Designing a minibinder against an acyl carrier protein

A serine at the start of a helix, where acyl carrier proteins normally bear their phosphopantetheine arm, marked the binding site. The target was an acyl carrier protein from unclassified Roseateles, and the binder was an 88-residue minibinder. All structures and effects described here are computed predictions, plausible but unverified by measurement.

Target sequence: MTETSSTLREILAEAMGINTSGFGAHTLLLGVVPELDSMSVMEVVMALEQRFEIDLADDELDASVFVSFGSLERYLLRRLQMGNKAALA

Starting binder: SKSMKEMVLEMLKEKRDKFDDEEKELVDELIEAIEELPVVDNEPEIELFFIGRLLMNPDPEKRKKKIKEKIEEVREKTEELKEEAENN

Modelled complex:
Amino acid sequence: MTETSSTLREILAEAMGINTSGFGAHTLLLGVVPELDSMSVMEVVMALEQRFEIDLADDELDASVFVSFGSLERYLLRRLQMGNKAALA
Amino acid sequence: SKSMKEMVLEMLKEKRDKFDDEEKELVDELIEAIEELPVVDNEPEIELFFIGRLLMNPDPEKRKKKIKEKIEEVREKTEELKEEAENN
């Protein structure tokens, strides 16, 4: 379990007001979890920008990224790799 | 309280006059498509949220490209939802 995945579960839990400790790559979200609505998505996006210090304004972020916890996690990891290339150098 | 549809339509109408003529036409077309979209569950509302965010892109060519894509996506979604209603 990665620190990124744990932070993402916390963000989702706070935005949706539910327990997300059991969320994994296969957990479906959009259209399955009723607490995922436009307000909670707005909160998730803002929290991602703040906690990970990234700008998500107009990239490939859209509703399809929220299909599952796995799709959201892969999107986030991809964005972090864009900004974090020199950690060992 | 304001719905996501109402908020996005207000943003489009407010920002429209600041865009060039091509983008104004695209924005007007997007407004019409959104007005026809049935907001029956969370998915269309979340799609509308992301449409509102695309207006924050300062690059007008990227913005126009995205608006064209969203017009098509919204119209396809509306048609899908109408077909579901007819078959039920």

That serine, the target's Ser38, adjoined a hydrophobic patch bordered by an acidic loop. The binder's third helix laid Ile46, Phe49 and Phe50 on the patch, while its Asn42 and Arg53 hydrogen-bonded to target backbone on either side.

The first variant combined F49E, F50N and R53E in the third helix with K70R in the fourth. Phe49 had covered target Val41 and Met42, Phe50 had nestled among target Val41, Leu61 and Phe66, Arg53 had bonded to target Leu56, and Lys70 had grazed target Asp62. When these went in, predicted affinity fell sharply. No reliable binding pose emerged, probably because polar groups replaced rings on a greasy surface and added negative charge near an acidic one.

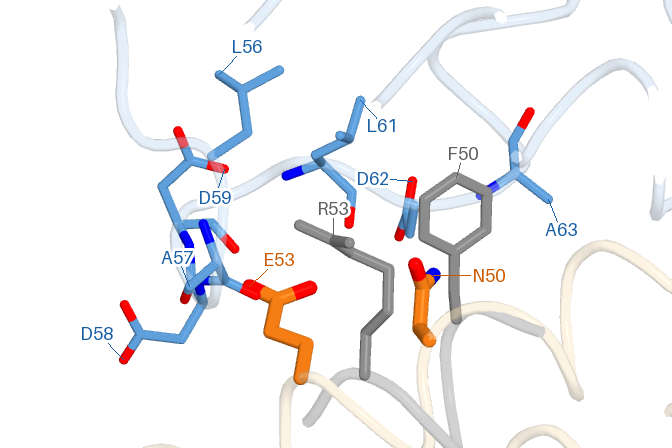
F50N and R53E overlaid on the earlier pose near target Leu56, Leu61 and Asp62, with old side chains gray, new ones orange and target residues blue. Throughout, dashed lines are the polar contacts of just the one model drawn; a bond that most other predictions lack is treated as absent in the text.

F49Y added a hydroxyl to the ring lying on target Val41 and Met42. Against the starting design, it was predicted to make a better binder, and it was kept. Tyr49 touched the same residues, so the contacts did not explain the gain; tyrosine may have preserved the packing while offering water a polar edge.

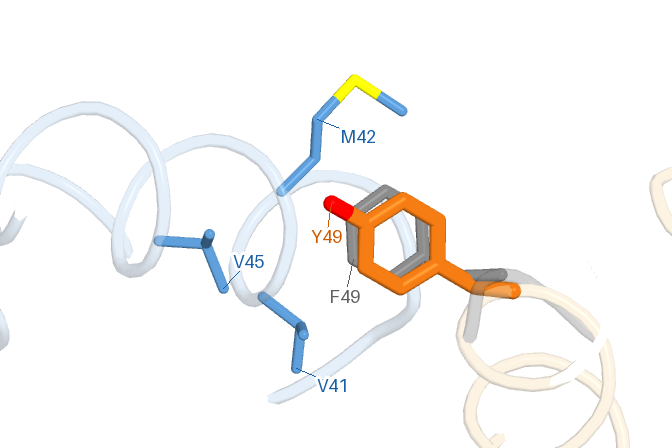
F49Y beside target Val41, Met42 and Val45.

Next came L12A, in the first helix and without lasting target contact, and N57L, where a loop asparagine had brushed target Asp58 and Asp59. The pair appeared beneficial to modelled binding and was carried forward. Leu57 lay against target Asp58 and Glu60, and binder Lys66 also reached Glu60, although binder Phe50 lost target Val45. Closer packing along the acidic loop may have helped, but neither substitution was tested alone.

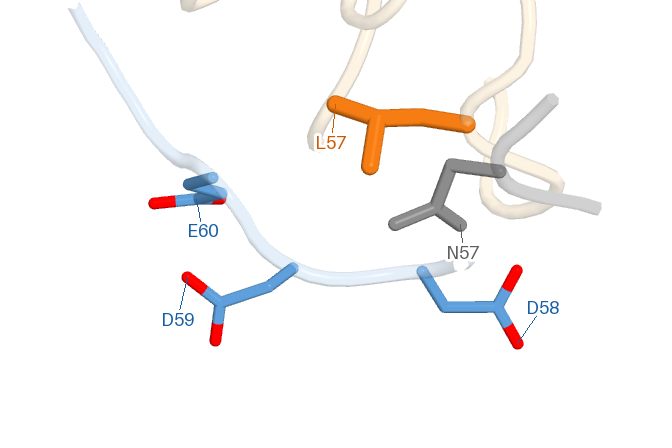
N57L beside target Asp58, Asp59 and Glu60.

Another variant carried I46A, E47K, L57F and E73R. Ile46 had packed among target Leu30, Leu36 and Val41, Glu47 against target Ala63, and Leu57 along the acidic loop, while Glu73 sat near the like charge of target Asp62. Under these substitutions, computed affinity moved far downward. The binder had no dependable placement, perhaps because alanine left a gap in the hydrophobic contact.

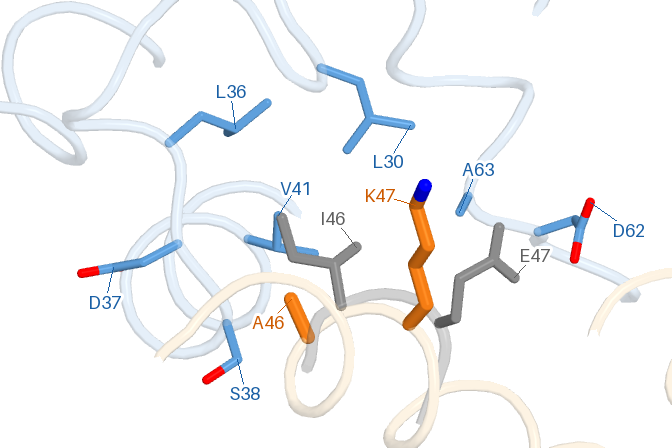
I46A and E47K overlaid on the earlier pose near target Leu30, Leu36, Val41 and Ala63.

K70Y replaced a fourth-helix lysine that by now formed a salt bridge with target Asp62. When tyrosine went in, predicted affinity dropped steeply, and the complex became uncertain. A neutral ring cannot supply that charge pairing, which was the likely cost.

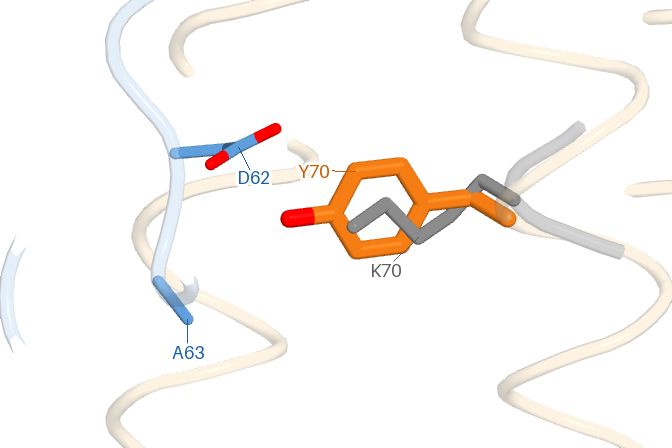
K70Y beside target Asp62 and Ala63.

K70Y was then paired with V74T, one helical turn from the salt-bridging lysine, at a valine with no regular target contact. Against the best design so far, the pair was predicted to leave a much poorer binder. Again no pose was convincing, suggesting that threonine could not compensate for the missing charge.

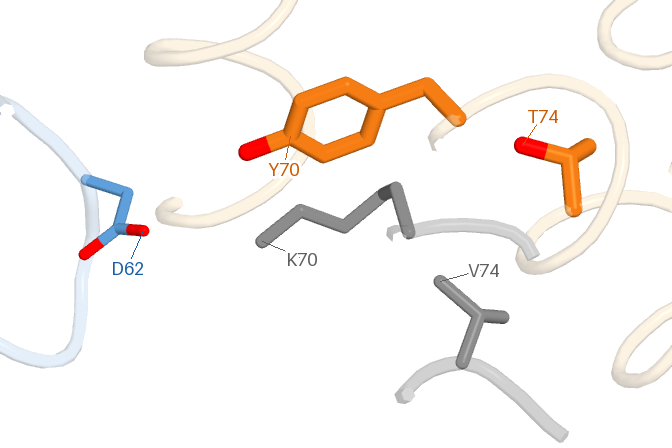
K70Y and V74T with target Asp62.

R53K and K62E changed the arginine bonded to the backbone of target Leu56 and a fourth-helix lysine paired with target Glu60. Together they appeared highly detrimental to modelled binding, leaving the interface unresolved. Lysine's shorter reach may have cost the hydrogen bond, and the new glutamate would be expected to repel Glu60.

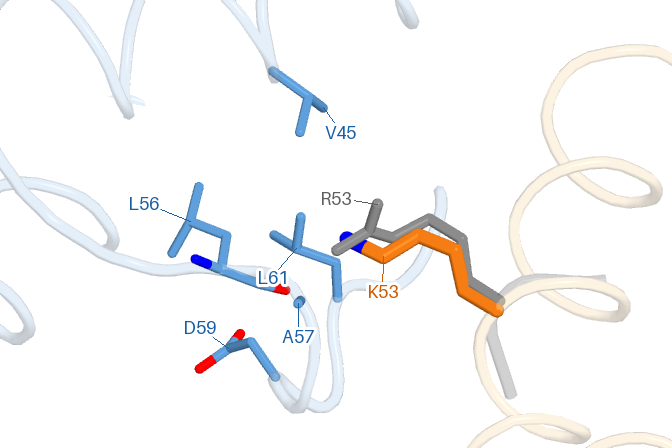
R53K overlaid on the earlier pose near target Val45, Leu56 and Leu61.

D41N removed a charge from the binder loop just before Asn42, at a position without sustained target contact. Under it, predicted affinity moved downward. Asn41 made no lasting contact either, so the interface offered no explanation; the aspartate may have helped steady the start of the third helix.

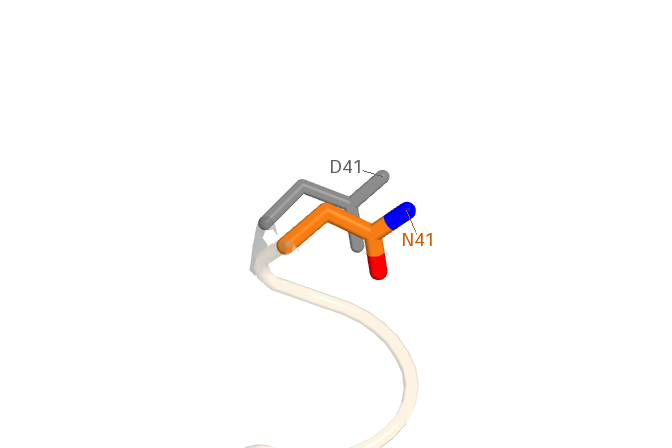
D41N, with no target residue close enough to draw.

N42F, R53E, L57F and E73D came together. Asn42 had hydrogen-bonded to the backbone of target Pro34 and Leu36, and Arg53 to that of Leu56, while binder Leu57 and Glu73 faced the acidic loop. When these were introduced, computed affinity fell heavily, with no credible pose. Neither phenylalanine nor glutamate normally donates a side-chain hydrogen bond, so both backbone attachments were probably lost.

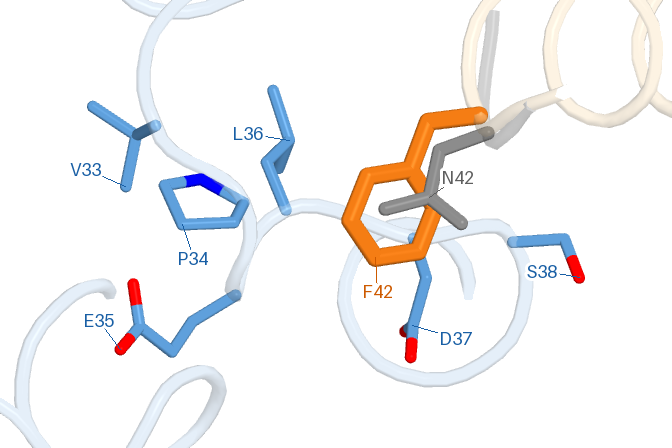
N42F overlaid on the earlier pose near target Pro34, Leu36 and Asp37.

N42D and F50L altered the same backbone-binding asparagine and the ring seated among target Val41, Leu61, Ala63 and Phe66. Compared with the best design so far, this was predicted to be a far weaker binder. Its contacts could not be assigned. Aspartate presumably exchanged a donor for a negative charge beside target Asp37, while leucine may have underfilled the pocket.

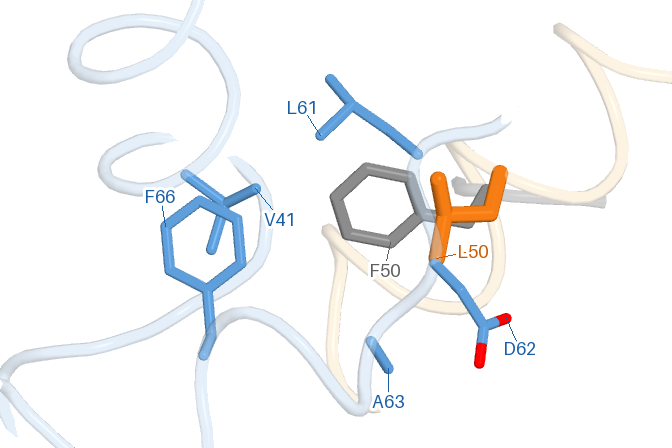
F50L overlaid on the earlier pose near target Val41, Leu61 and Phe66.

The next set was E45Y, R53F, K66V and E73D. The old residues had, respectively, grazed target Ser38, bonded to target Leu56, rested on target Glu60 and sat near target Asp62. The set appeared severely damaging to predicted binding, and no clear pose remained. Replacing positive side chains with hydrophobic ones beside the acidic loop was a plausible cause.

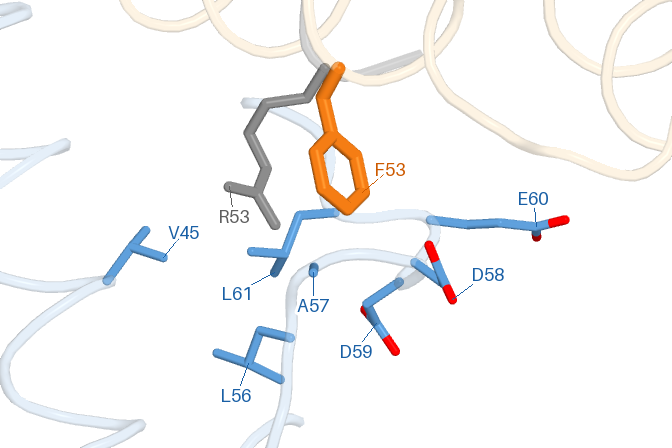
R53F overlaid on the earlier pose near target Leu56, Asp59 and Leu61.

I46A, F50Y, R53L and K66R changed the pair packed around target Val41, along with the partners of target Leu56 and Glu60. Under this combination, modelled affinity moved steeply downward, without a trustworthy pose. A cavity at position 46, a buried hydroxyl at 50 or the missing hydrogen bond at 53 could each have contributed.

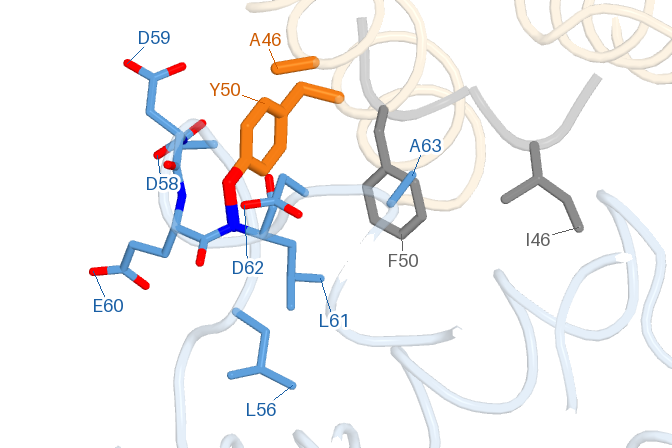
F50Y and I46A with target Leu56, Leu61, Asp62 and Ala63.

F19R in a loop, P44Q and E45D in the third helix, and K77E in the fourth followed. Of the old residues, only Glu45 had touched the target, lightly, at Ser38. When these went in, predicted affinity rose, and this became the best design so far. Asp45 still only grazed Ser38, but binder Phe50 regained target Val45. The benefit may have been indirect, through the seating of the helix, and could not be assigned to any single substitution.

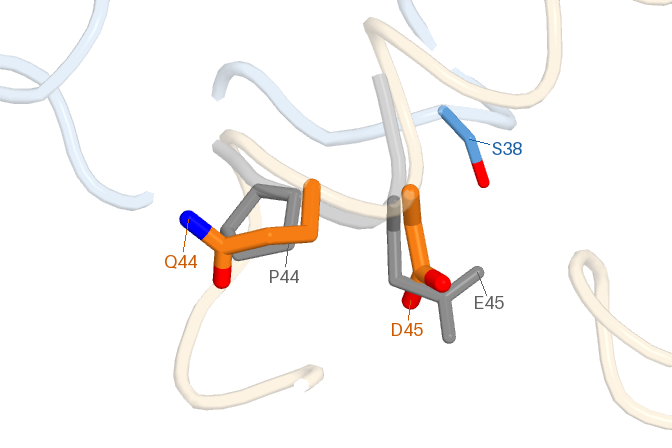
E45D and P44Q near target Ser38.

I46L and F50M exchanged hydrophobic side chains where Ile46 had met target Leu30, Leu36 and Val41, and Phe50 had met target Val45, Leu61 and Phe66. Against the new best design, they were predicted to leave a much poorer binder. The pose was uncertain, suggesting that the patch needed particular shapes as well as hydrophobicity.

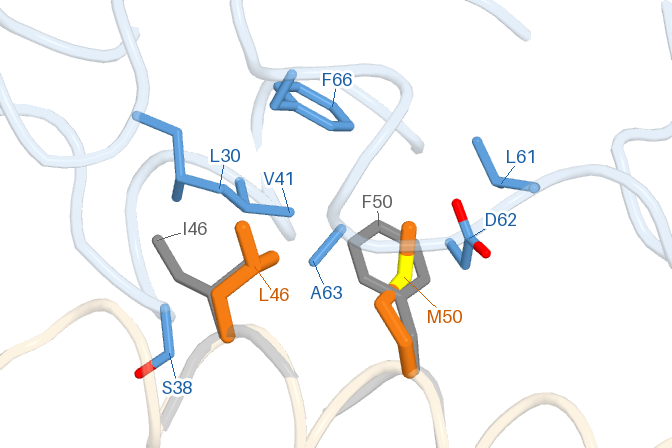
I46L and F50M overlaid on the earlier pose near target Leu30, Val41 and Phe66.

Another variant joined N42Y, E47A, R53K and K66R. Asn42 had held target backbone, Glu47 had brushed target Ala63, Arg53 now paired with target Glu49 besides bonding to Leu56, and Lys66 bonded to the backbone of target Asp59. The combination appeared strongly detrimental to computed binding and gave no reliable complex. Both positive charges survived, so altered hydrogen-bond geometry or tyrosine's bulk seemed likelier causes.

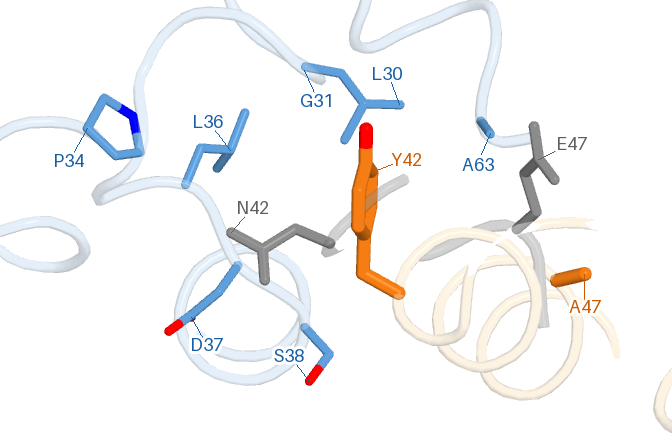
N42Y and E47A with target Pro34, Leu36, Asp37 and Ala63.

V27T in the second helix accompanied D45E, E47A and L54G in the third. Asp45 and Glu47 had skimmed target Ser38 and Ala63, while Val27 and Leu54 had no persistent target contact. Under these substitutions, predicted affinity declined. The light contacts remained, but binder Phe50 lost target Val45. Glycine may have loosened the helix, or threonine the binder's own packing.

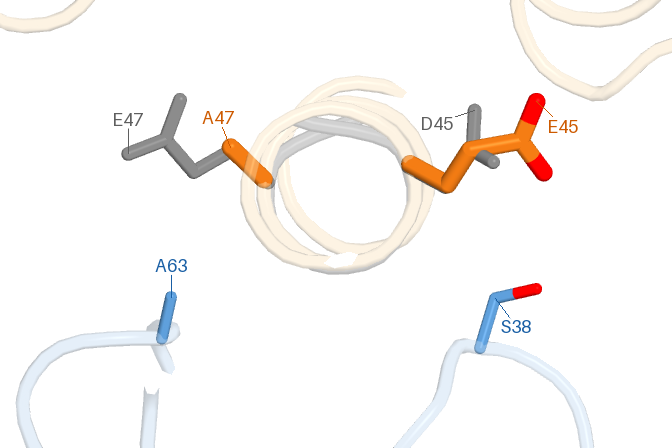
D45E and E47A near target Ser38 and Ala63.

M4Q and I46Y replaced a first-helix methionine that had grazed target Ser38 and the isoleucine enclosed by target Leu30, Leu36, Val41 and Ala63. When both went in, expected affinity fell sharply, with no settled pose. Tyrosine was probably too large for the space, consistent with a close fit that alanine and leucine may also have missed.

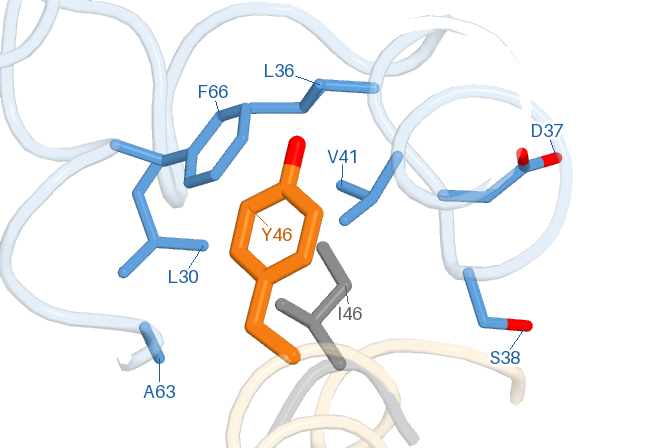
I46Y overlaid on the earlier pose near target Leu30, Leu36, Val41 and Ala63.

The best design overall carried L12A, F19R, P44Q, E45D, F49Y, N57L and K77E. It was predicted to bind far better than the start, with a confidently modelled interface.

Final binder: SKSMKEMVLEMAKEKRDKRDDEEKELVDELIEAIEELPVVDNEQDIELYFIGRLLMLPDPEKRKKKIKEKIEEVREETEELKEEAENN

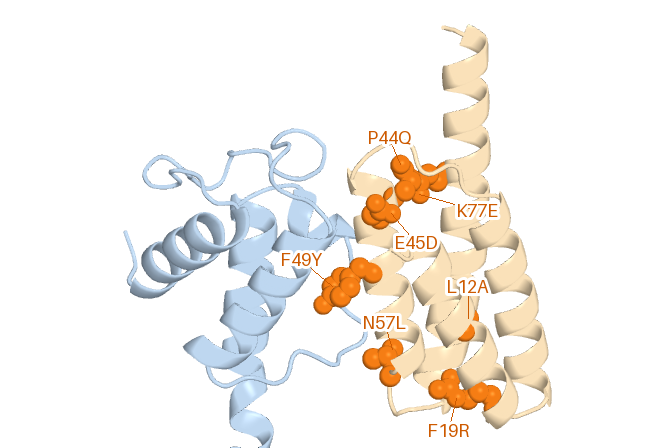
The final complex, with the target pale blue, the binder pale orange and side chains that differ from the start as orange spheres.

The predictions favored a helix with a closely fitted hydrophobic center: isoleucine at 46 against target Leu30, Leu36 and Val41, and phenylalanine at 50 among target Val41, Val45, Leu61 and Phe66. At 49, over target Val41 and Met42, tyrosine was preferred to phenylalanine. Hydrogen-bond donors flanked this center, with binder Asn42 reaching the backbone of target Pro34 and Leu36, and binder Arg53 reaching target Leu56 and Glu49.

Along the target's acidic loop, the favored design offered leucine at 57 and lysines at 62, 66 and 70. The predictions argued against removing or reversing those charges, reshaping positions 46 and 50, replacing the flanking donors, neutralizing binder Asp41, or putting glycine in the interface helix. Only F49Y, K70Y and D41N were tested alone, so the other preferences remained inferences from combined substitutions.